# Side-chain swaps in a minibinder against a cell wall hydrolase

The target is Cell Wall Hydrolase from Syntrophorhabdus sp. PtaB.Bin047.

Target sequence: MPRRPAECFMKLDDTQLLALCIYGETGKRPVTGPQLGIAWCVMNRLKVLNQRVGEVTLRSVVLSSRQFPCFKEGNPNRLGLMAIACGWDKAFQRNKHLRECYRIAEGVMNGDLPDNVSGAIHYRRSKDQAPWPEAKELVAVIGDYEFYA

Starting binder: MDEEARRQLRELLERLRRGDDAVPIRYDAGGVLKENADDPELARKLREVARAWSDIDEDRAAEVLEEAIR

Every structure and outcome here comes from computer modelling, not from experiment.

## 1. Glu58→Leu

The binder's Glu58, in helix 4, rests on the target's Pro2 and hydrogen-bonds to Ser65. How does leucine compare?

Prediction: The swap weakens binding. Leucine keeps the Pro2 contact but cannot make those hydrogen bonds, a likely cost in this setting. The starting design remains the incumbent.

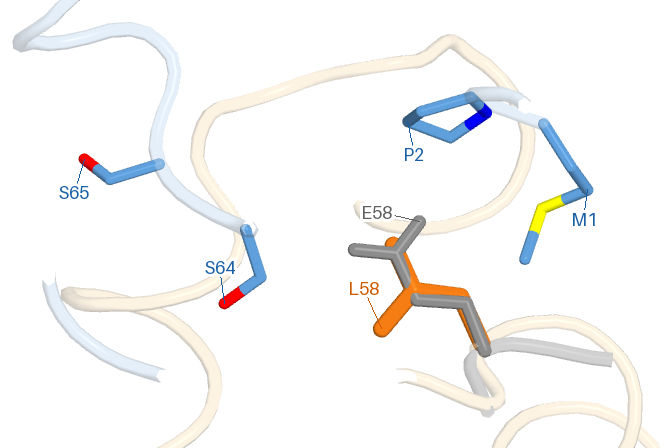
Glu58→Leu near target Pro2 and Ser65, with the old side chain gray, the new one orange and target residues blue. Here and below, any dashes link polar atoms that lie close in one sampled model; the text follows the consensus of the predictions, so the two can differ.

## 2. Pro24→Phe

Pro24, in binder helix 2, lies against the target's Trp132 and Glu134. What does an aromatic ring do here?

Prediction: The modelled interface deteriorates. Phenylalanine reaches target His122, Glu134 and Lys136, but binder positions 21, 23 and 24 all lose Trp132, perhaps because the ring displaces them.

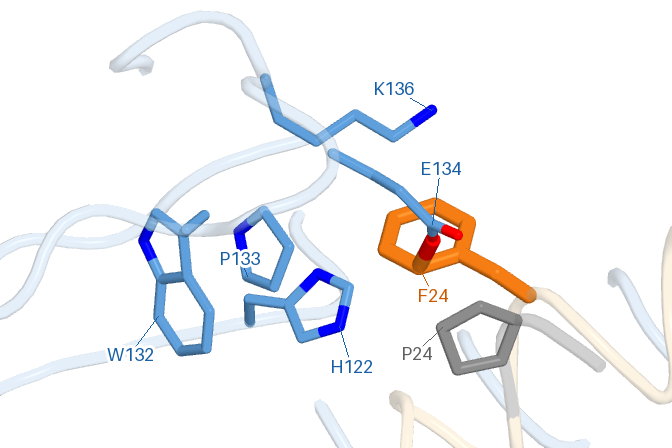
Pro24→Phe with target His122, Trp132, Glu134 and Lys136.

## 3. Arg26→Leu

Arg26, also in helix 2, leans on target Leu49 and hydrogen-bonds to Ser60. What if it becomes leucine?

Prediction: This is expected to hurt. Leucine only grazes target Leu49 and Val53 and loses the Ser60 bonds, suggesting that arginine's reach and polar tip matter.

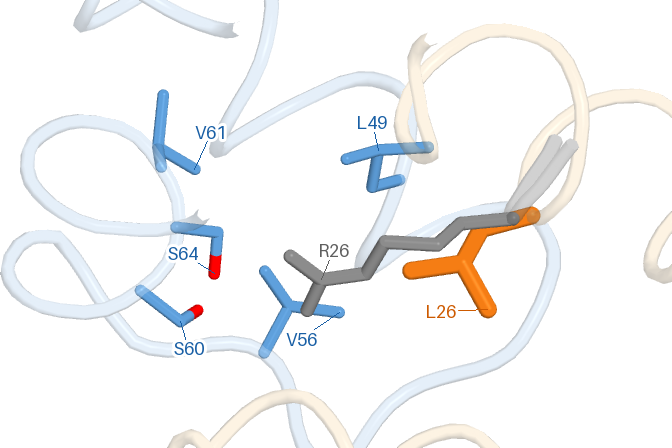
Arg26→Leu with target Leu49 and Ser60.

## 4. Ile56→Gly

The binder's loop residue Ile56 nestles among target Pro5, Met10, Arg59, Ser60 and Leu63. What follows from removing its side chain?

Prediction: The variant is far less likely to bind, and the model cannot place it reliably. Glycine presumably leaves this largely hydrophobic pocket empty and loosens the loop.

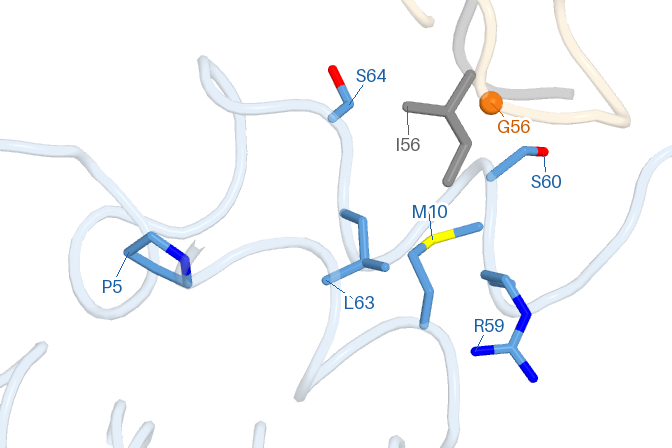
Ile56→Gly with target Pro5, Met10, Arg59, Ser60 and Leu63.

## 5. Val23→Phe

Val23, in binder helix 2, touches target Arg45, Leu49 and Trp132. How does a larger hydrophobic residue fare?

Prediction: The modelled interface improves greatly. Phenylalanine keeps Arg45 and Leu49 and trades Trp132 for Val48 and Ile121, probably filling a nonpolar hollow better than valine. This variant becomes the incumbent.

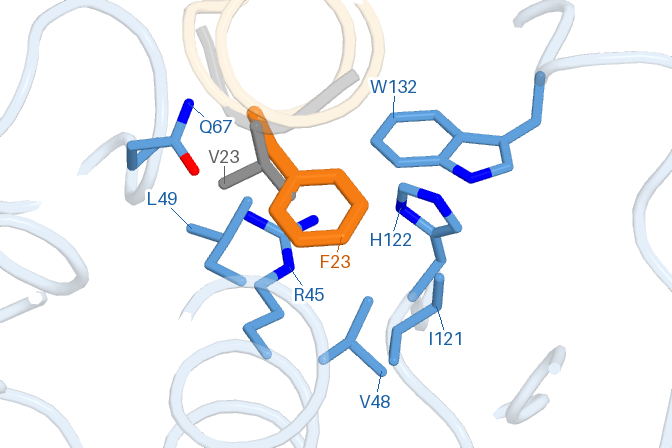
Val23→Phe with target Arg45, Val48, Leu49, Ile121 and Trp132.

## 6. Ala37→Pro

Ala37 sits in a binder loop without lasting target contact. Does proline change anything?

Prediction: The swap is harmless but brings no gain, so it is dropped. Proline likewise stays clear of the target.

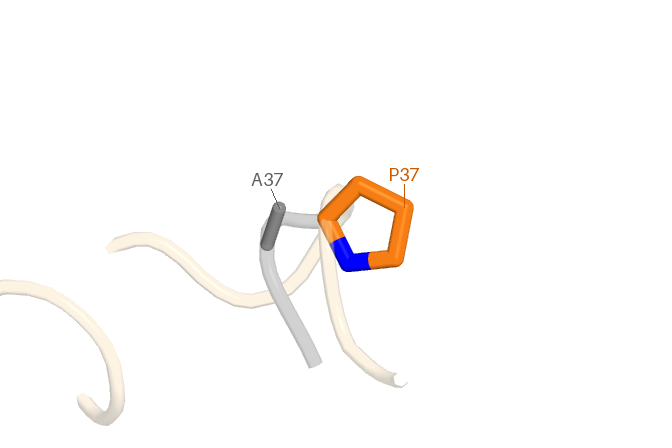
Ala37→Pro, with no target residue close enough to draw.

## 7. Ser54→Tyr

Ser54, in binder helix 3, hydrogen-bonds to the backbone of target Glu55 and, through its own backbone, to Thr57. What about tyrosine?

Prediction: It is harmful. The ring lies against both residues, but the hydrogen bonds disappear. Its bulk may prevent a close approach to this target loop.

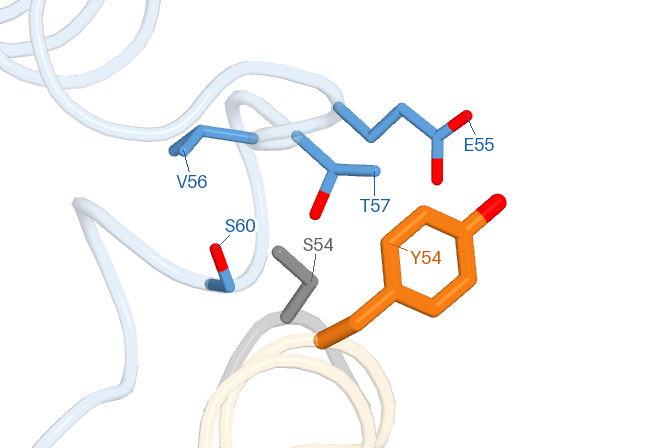
Ser54→Tyr with target Glu55 and Thr57.

## 8. Tyr27→Trp and Asp38→Gly

Tyr27, in binder helix 2, covers target Val48 and Arg52 and hydrogen-bonds to the latter; loop residue Asp38 has no regular partner. What does changing both do?

Prediction: The modelled interface is about as good as before, and the incumbent stays. Tryptophan preserves the packing and backbone bond to Arg52 but loses the side-chain bond. Gly38 remains out of contact.

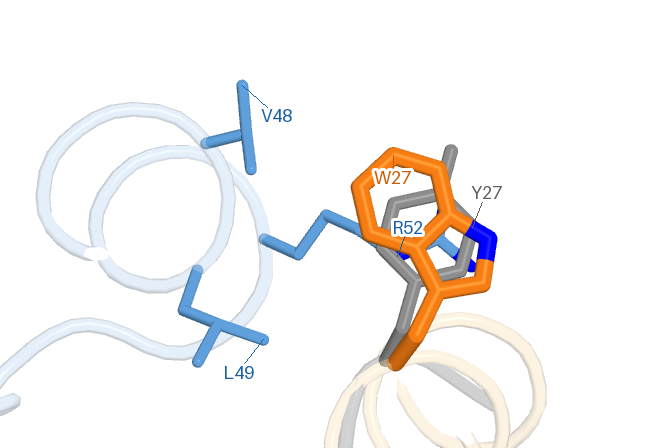
Tyr27→Trp with target Val48, Leu49 and Arg52.

## 9. Gly31→Glu

Gly31, in binder helix 2, just brushes target Arg52. What comes of placing a negative charge there?

Prediction: The effect is neutral, and the swap is not kept. Glutamate forms a salt bridge with Arg52, but binder Tyr27 loses its backbone bond to that residue, possibly cancelling the benefit.

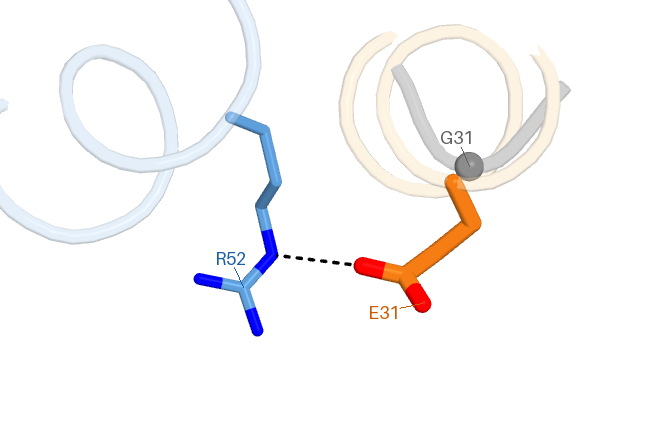
Gly31→Glu with target Arg52.

## 10. Tyr27→Trp and Glu58→Leu

Binder Tyr27 still contacts target Val48 and Arg52, while Glu58 hydrogen-bonds to Ser65. How do these swaps behave together?

Prediction: They strengthen binding, and both enter the incumbent. Trp27 retains Val48 and Arg52, Leu58 meets Pro2, and binder Leu16 and Arg17 now reach target Met1. Neither swap earns separate credit. Leu58 hurt in the starting design, so its effect may depend on the surrounding sequence.

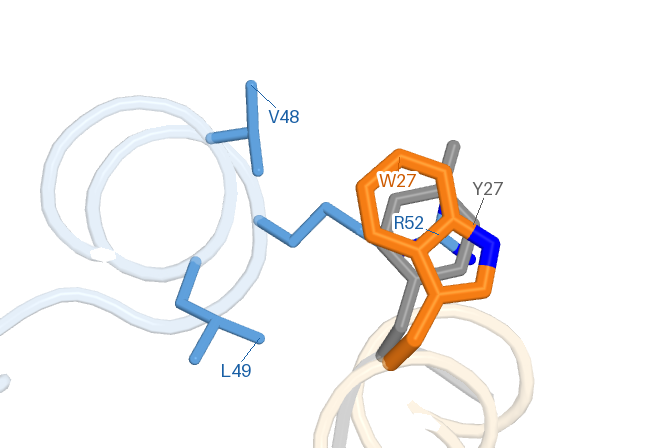
Tyr27→Trp with target Val48, Leu49 and Arg52.

## 11. Lys34→Arg and Trp53→Phe

Lys34, in binder helix 2, has no persistent contact, and Trp53, in helix 3, skims target Ser60 and Ser64. What do these conservative swaps do?

Prediction: Together they are harmless, without displacing the incumbent. Arg34 approaches the like charge of target Arg52, and Phe53 skims Ser60. Both positions seem to remain peripheral.

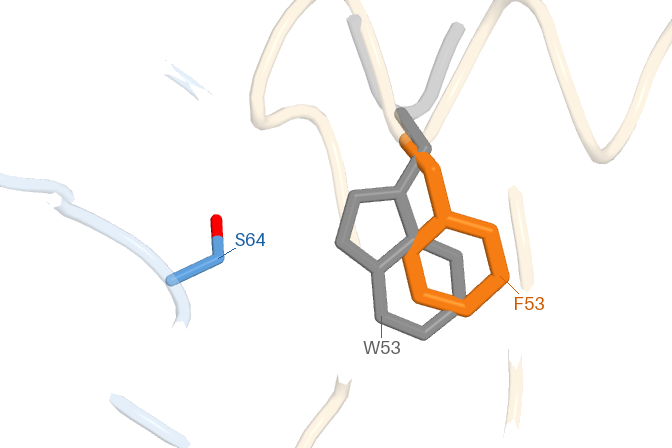
Trp53→Phe with target Ser64.

## 12. Asp21→Ser and Trp53→Ser

The binder's loop residue Asp21 hydrogen-bonds to target Gln67, while Trp53 lightly touches Ser60 and Ser64. What if both become serine?

Prediction: Binding weakens sharply. The binder shifts and loses target Met1, although Ser21 bonds to the backbone of Arg66 and Ser53 to that of Ser65. A large ring at 53 may support the binder's shape, but either swap could be responsible.

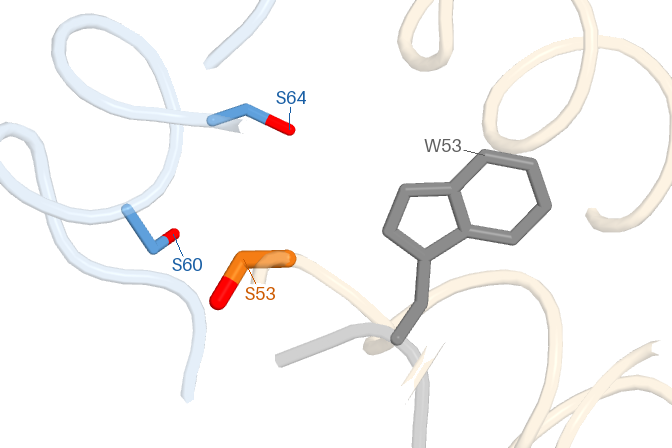
Trp53→Ser with target Ser60 and Ser64, the old binder laid onto the new pose.

## 13. Gly30→Tyr

Gly30, in binder helix 2, makes glancing contact with target Arg52 and Val53. What happens with a large side chain?

Prediction: It is expected to hurt badly. Tyrosine packs against target Leu49, Arg52 and Val53, yet binder Ala22 and Arg26 lose bonds to the backbones of Ser65 and Ser60. The ring may wedge the helix out of position.

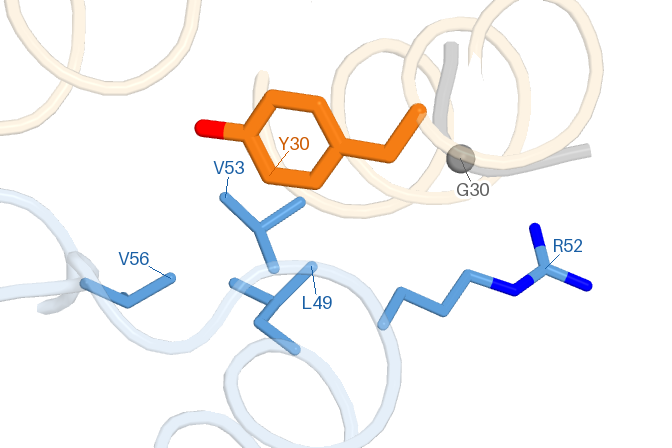
Gly30→Tyr with target Leu49, Arg52 and Val53.

## 14. Asp21→Phe and Gly30→Asp

Binder Asp21 bonds to target Gln67, and Gly30 sits beside Arg52 and Val53. How does the binder respond to a ring at 21 and a charge at 30?

Prediction: The pair is very harmful, leaving no trustworthy docked structure. Losing a polar contact at 21 or crowding position 30 could each explain it.

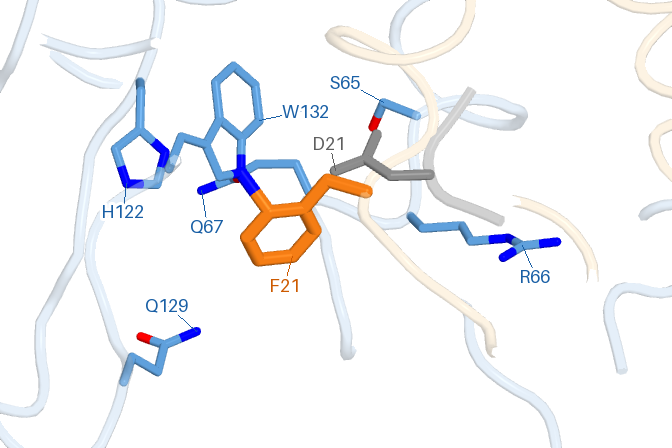
Asp21→Phe with target Ser65, Arg66, Gln67 and Trp132.

## 15. Trp27→His, Ser54→Gly and Ile56→Val

In the binder, Trp27 covers target Val48 and Arg52, Ser54 bonds to Glu55 and Thr57, and Ile56 fills the pocket by Met10. What if all three shrink?

Prediction: The variant is less likely to bind. His27 holds Arg52 but loses Val48, Gly54 keeps only the backbone bond to Thr57, and Val56 retains the pocket contacts. Target Met1 is also released. Reduced nonpolar coverage is a plausible cause, though no swap is isolated.

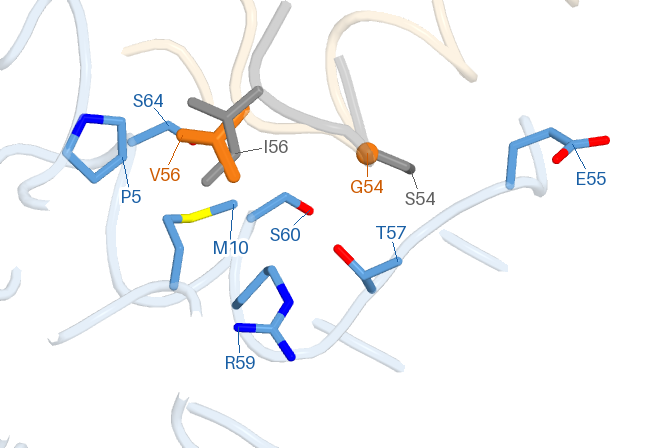
Ile56→Val and Ser54→Gly with target Pro5, Met10, Glu55, Thr57 and Ser60.

## 16. Trp27→Phe and Ser54→Asp

Binder Trp27 lies on target Val48 and Arg52, and Ser54 meets Glu55 and Thr57. How do phenylalanine and aspartate compare?

Prediction: The modelled interface deteriorates. Phe27 keeps the same partners and Asp54 hydrogen-bonds to target Thr57 and Ser60, while the Met1 contacts vanish. The new contacts do not explain the decline, though an acid near target Glu55 might be unwelcome.

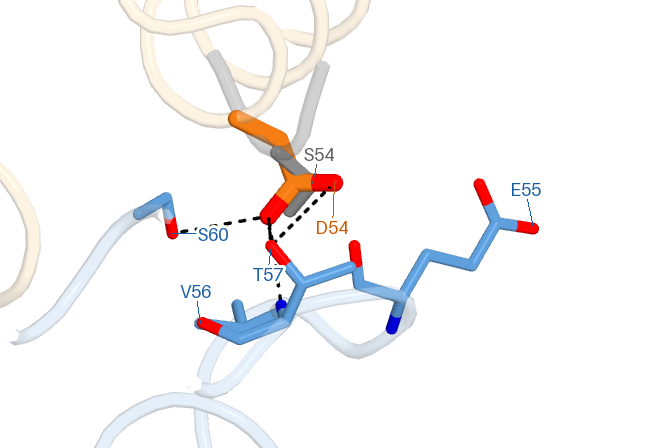
Ser54→Asp with target Glu55, Val56, Thr57 and Ser60.

## 17. Arg26→Trp and Ser54→Gln

Binder Arg26 engages target Leu49 and Ser60, while Ser54 bonds to Glu55 and Thr57. What do bulkier residues do?

Prediction: Binding weakens greatly, and the model settles on no dependable arrangement. Tryptophan may fail to replace arginine's polar reach, or glutamine may crowd the target loop.

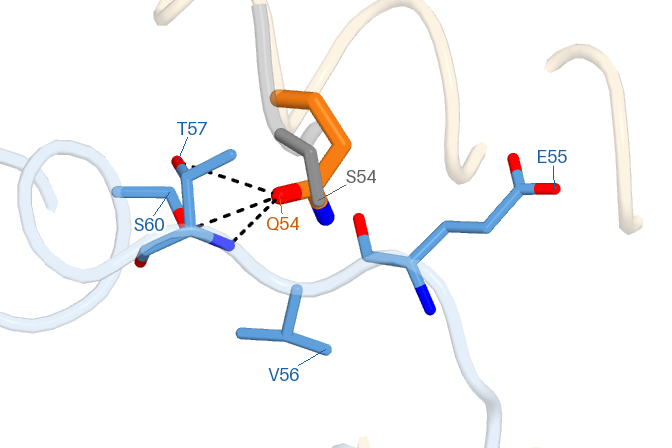
Ser54→Gln with target Glu55, Thr57 and Ser60.

## 18. Pro24→Ala, Lys34→Arg and Ser54→Ala

Binder Pro24 now hardly reaches target Glu134, Lys34 has no stable partner, and Ser54 contacts Glu55 and Thr57. What is the combined effect of these swaps?

Prediction: They are helpful, and all are kept. Ala24 makes no lasting contact, Arg34 grazes target Arg52, and Ala54 retains just the backbone bond to Thr57. The contacts do not explain the gain; alanine's preference for helices may contribute.

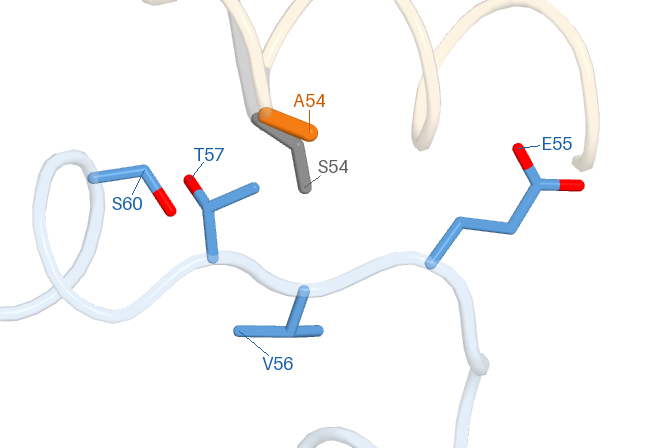
Ser54→Ala with target Glu55, Thr57 and Ser60.

## What does this target want from a binder?

The best design carries Val23→Phe, Pro24→Ala, Tyr27→Trp, Lys34→Arg, Ser54→Ala and Glu58→Leu. It has a confidently modelled interface and is predicted to bind far better than the start.

Final binder: MDEEARRQLRELLERLRRGDDAFAIRWDAGGVLRENADDPELARKLREVARAWADIDLDRAAEVLEEAIR

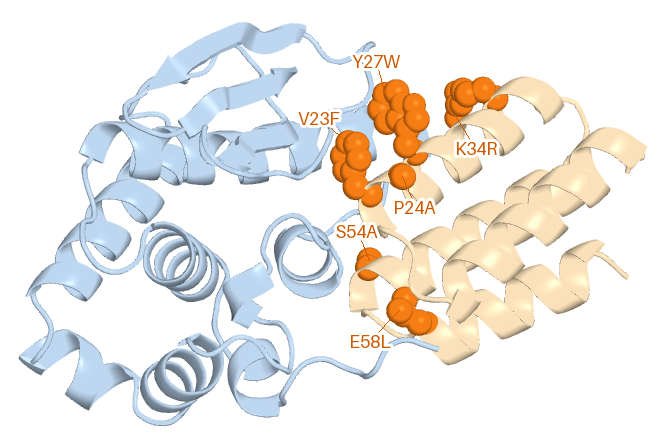
The final complex, with the target pale blue, the binder pale orange and the changed side chains as orange spheres.

The predictions favor hydrophobic anchors: binder Phe23 against target Arg45, Val48, Leu49 and Ile121, and Ile56 among Pro5, Met10 and Leu63. They also favor a large aromatic at binder position 27, over target Val48 and Arg52, and arginine at 26, reaching past Leu49 to Ser60. Binder Asp21, facing the target's Ser65–Gln67 loop, and a ring at 53 seem worth keeping, though both were changed only in combinations. Leu58 against target Pro2 succeeds only alongside Phe23 and Trp27.

The predictions argue against emptying the pocket at binder position 56 and against bulk at 24, 30 or 54, where the best design has alanine or glycine. An added salt bridge or extra packing is not expected to help automatically, particularly when existing hydrogen bonds are lost in exchange.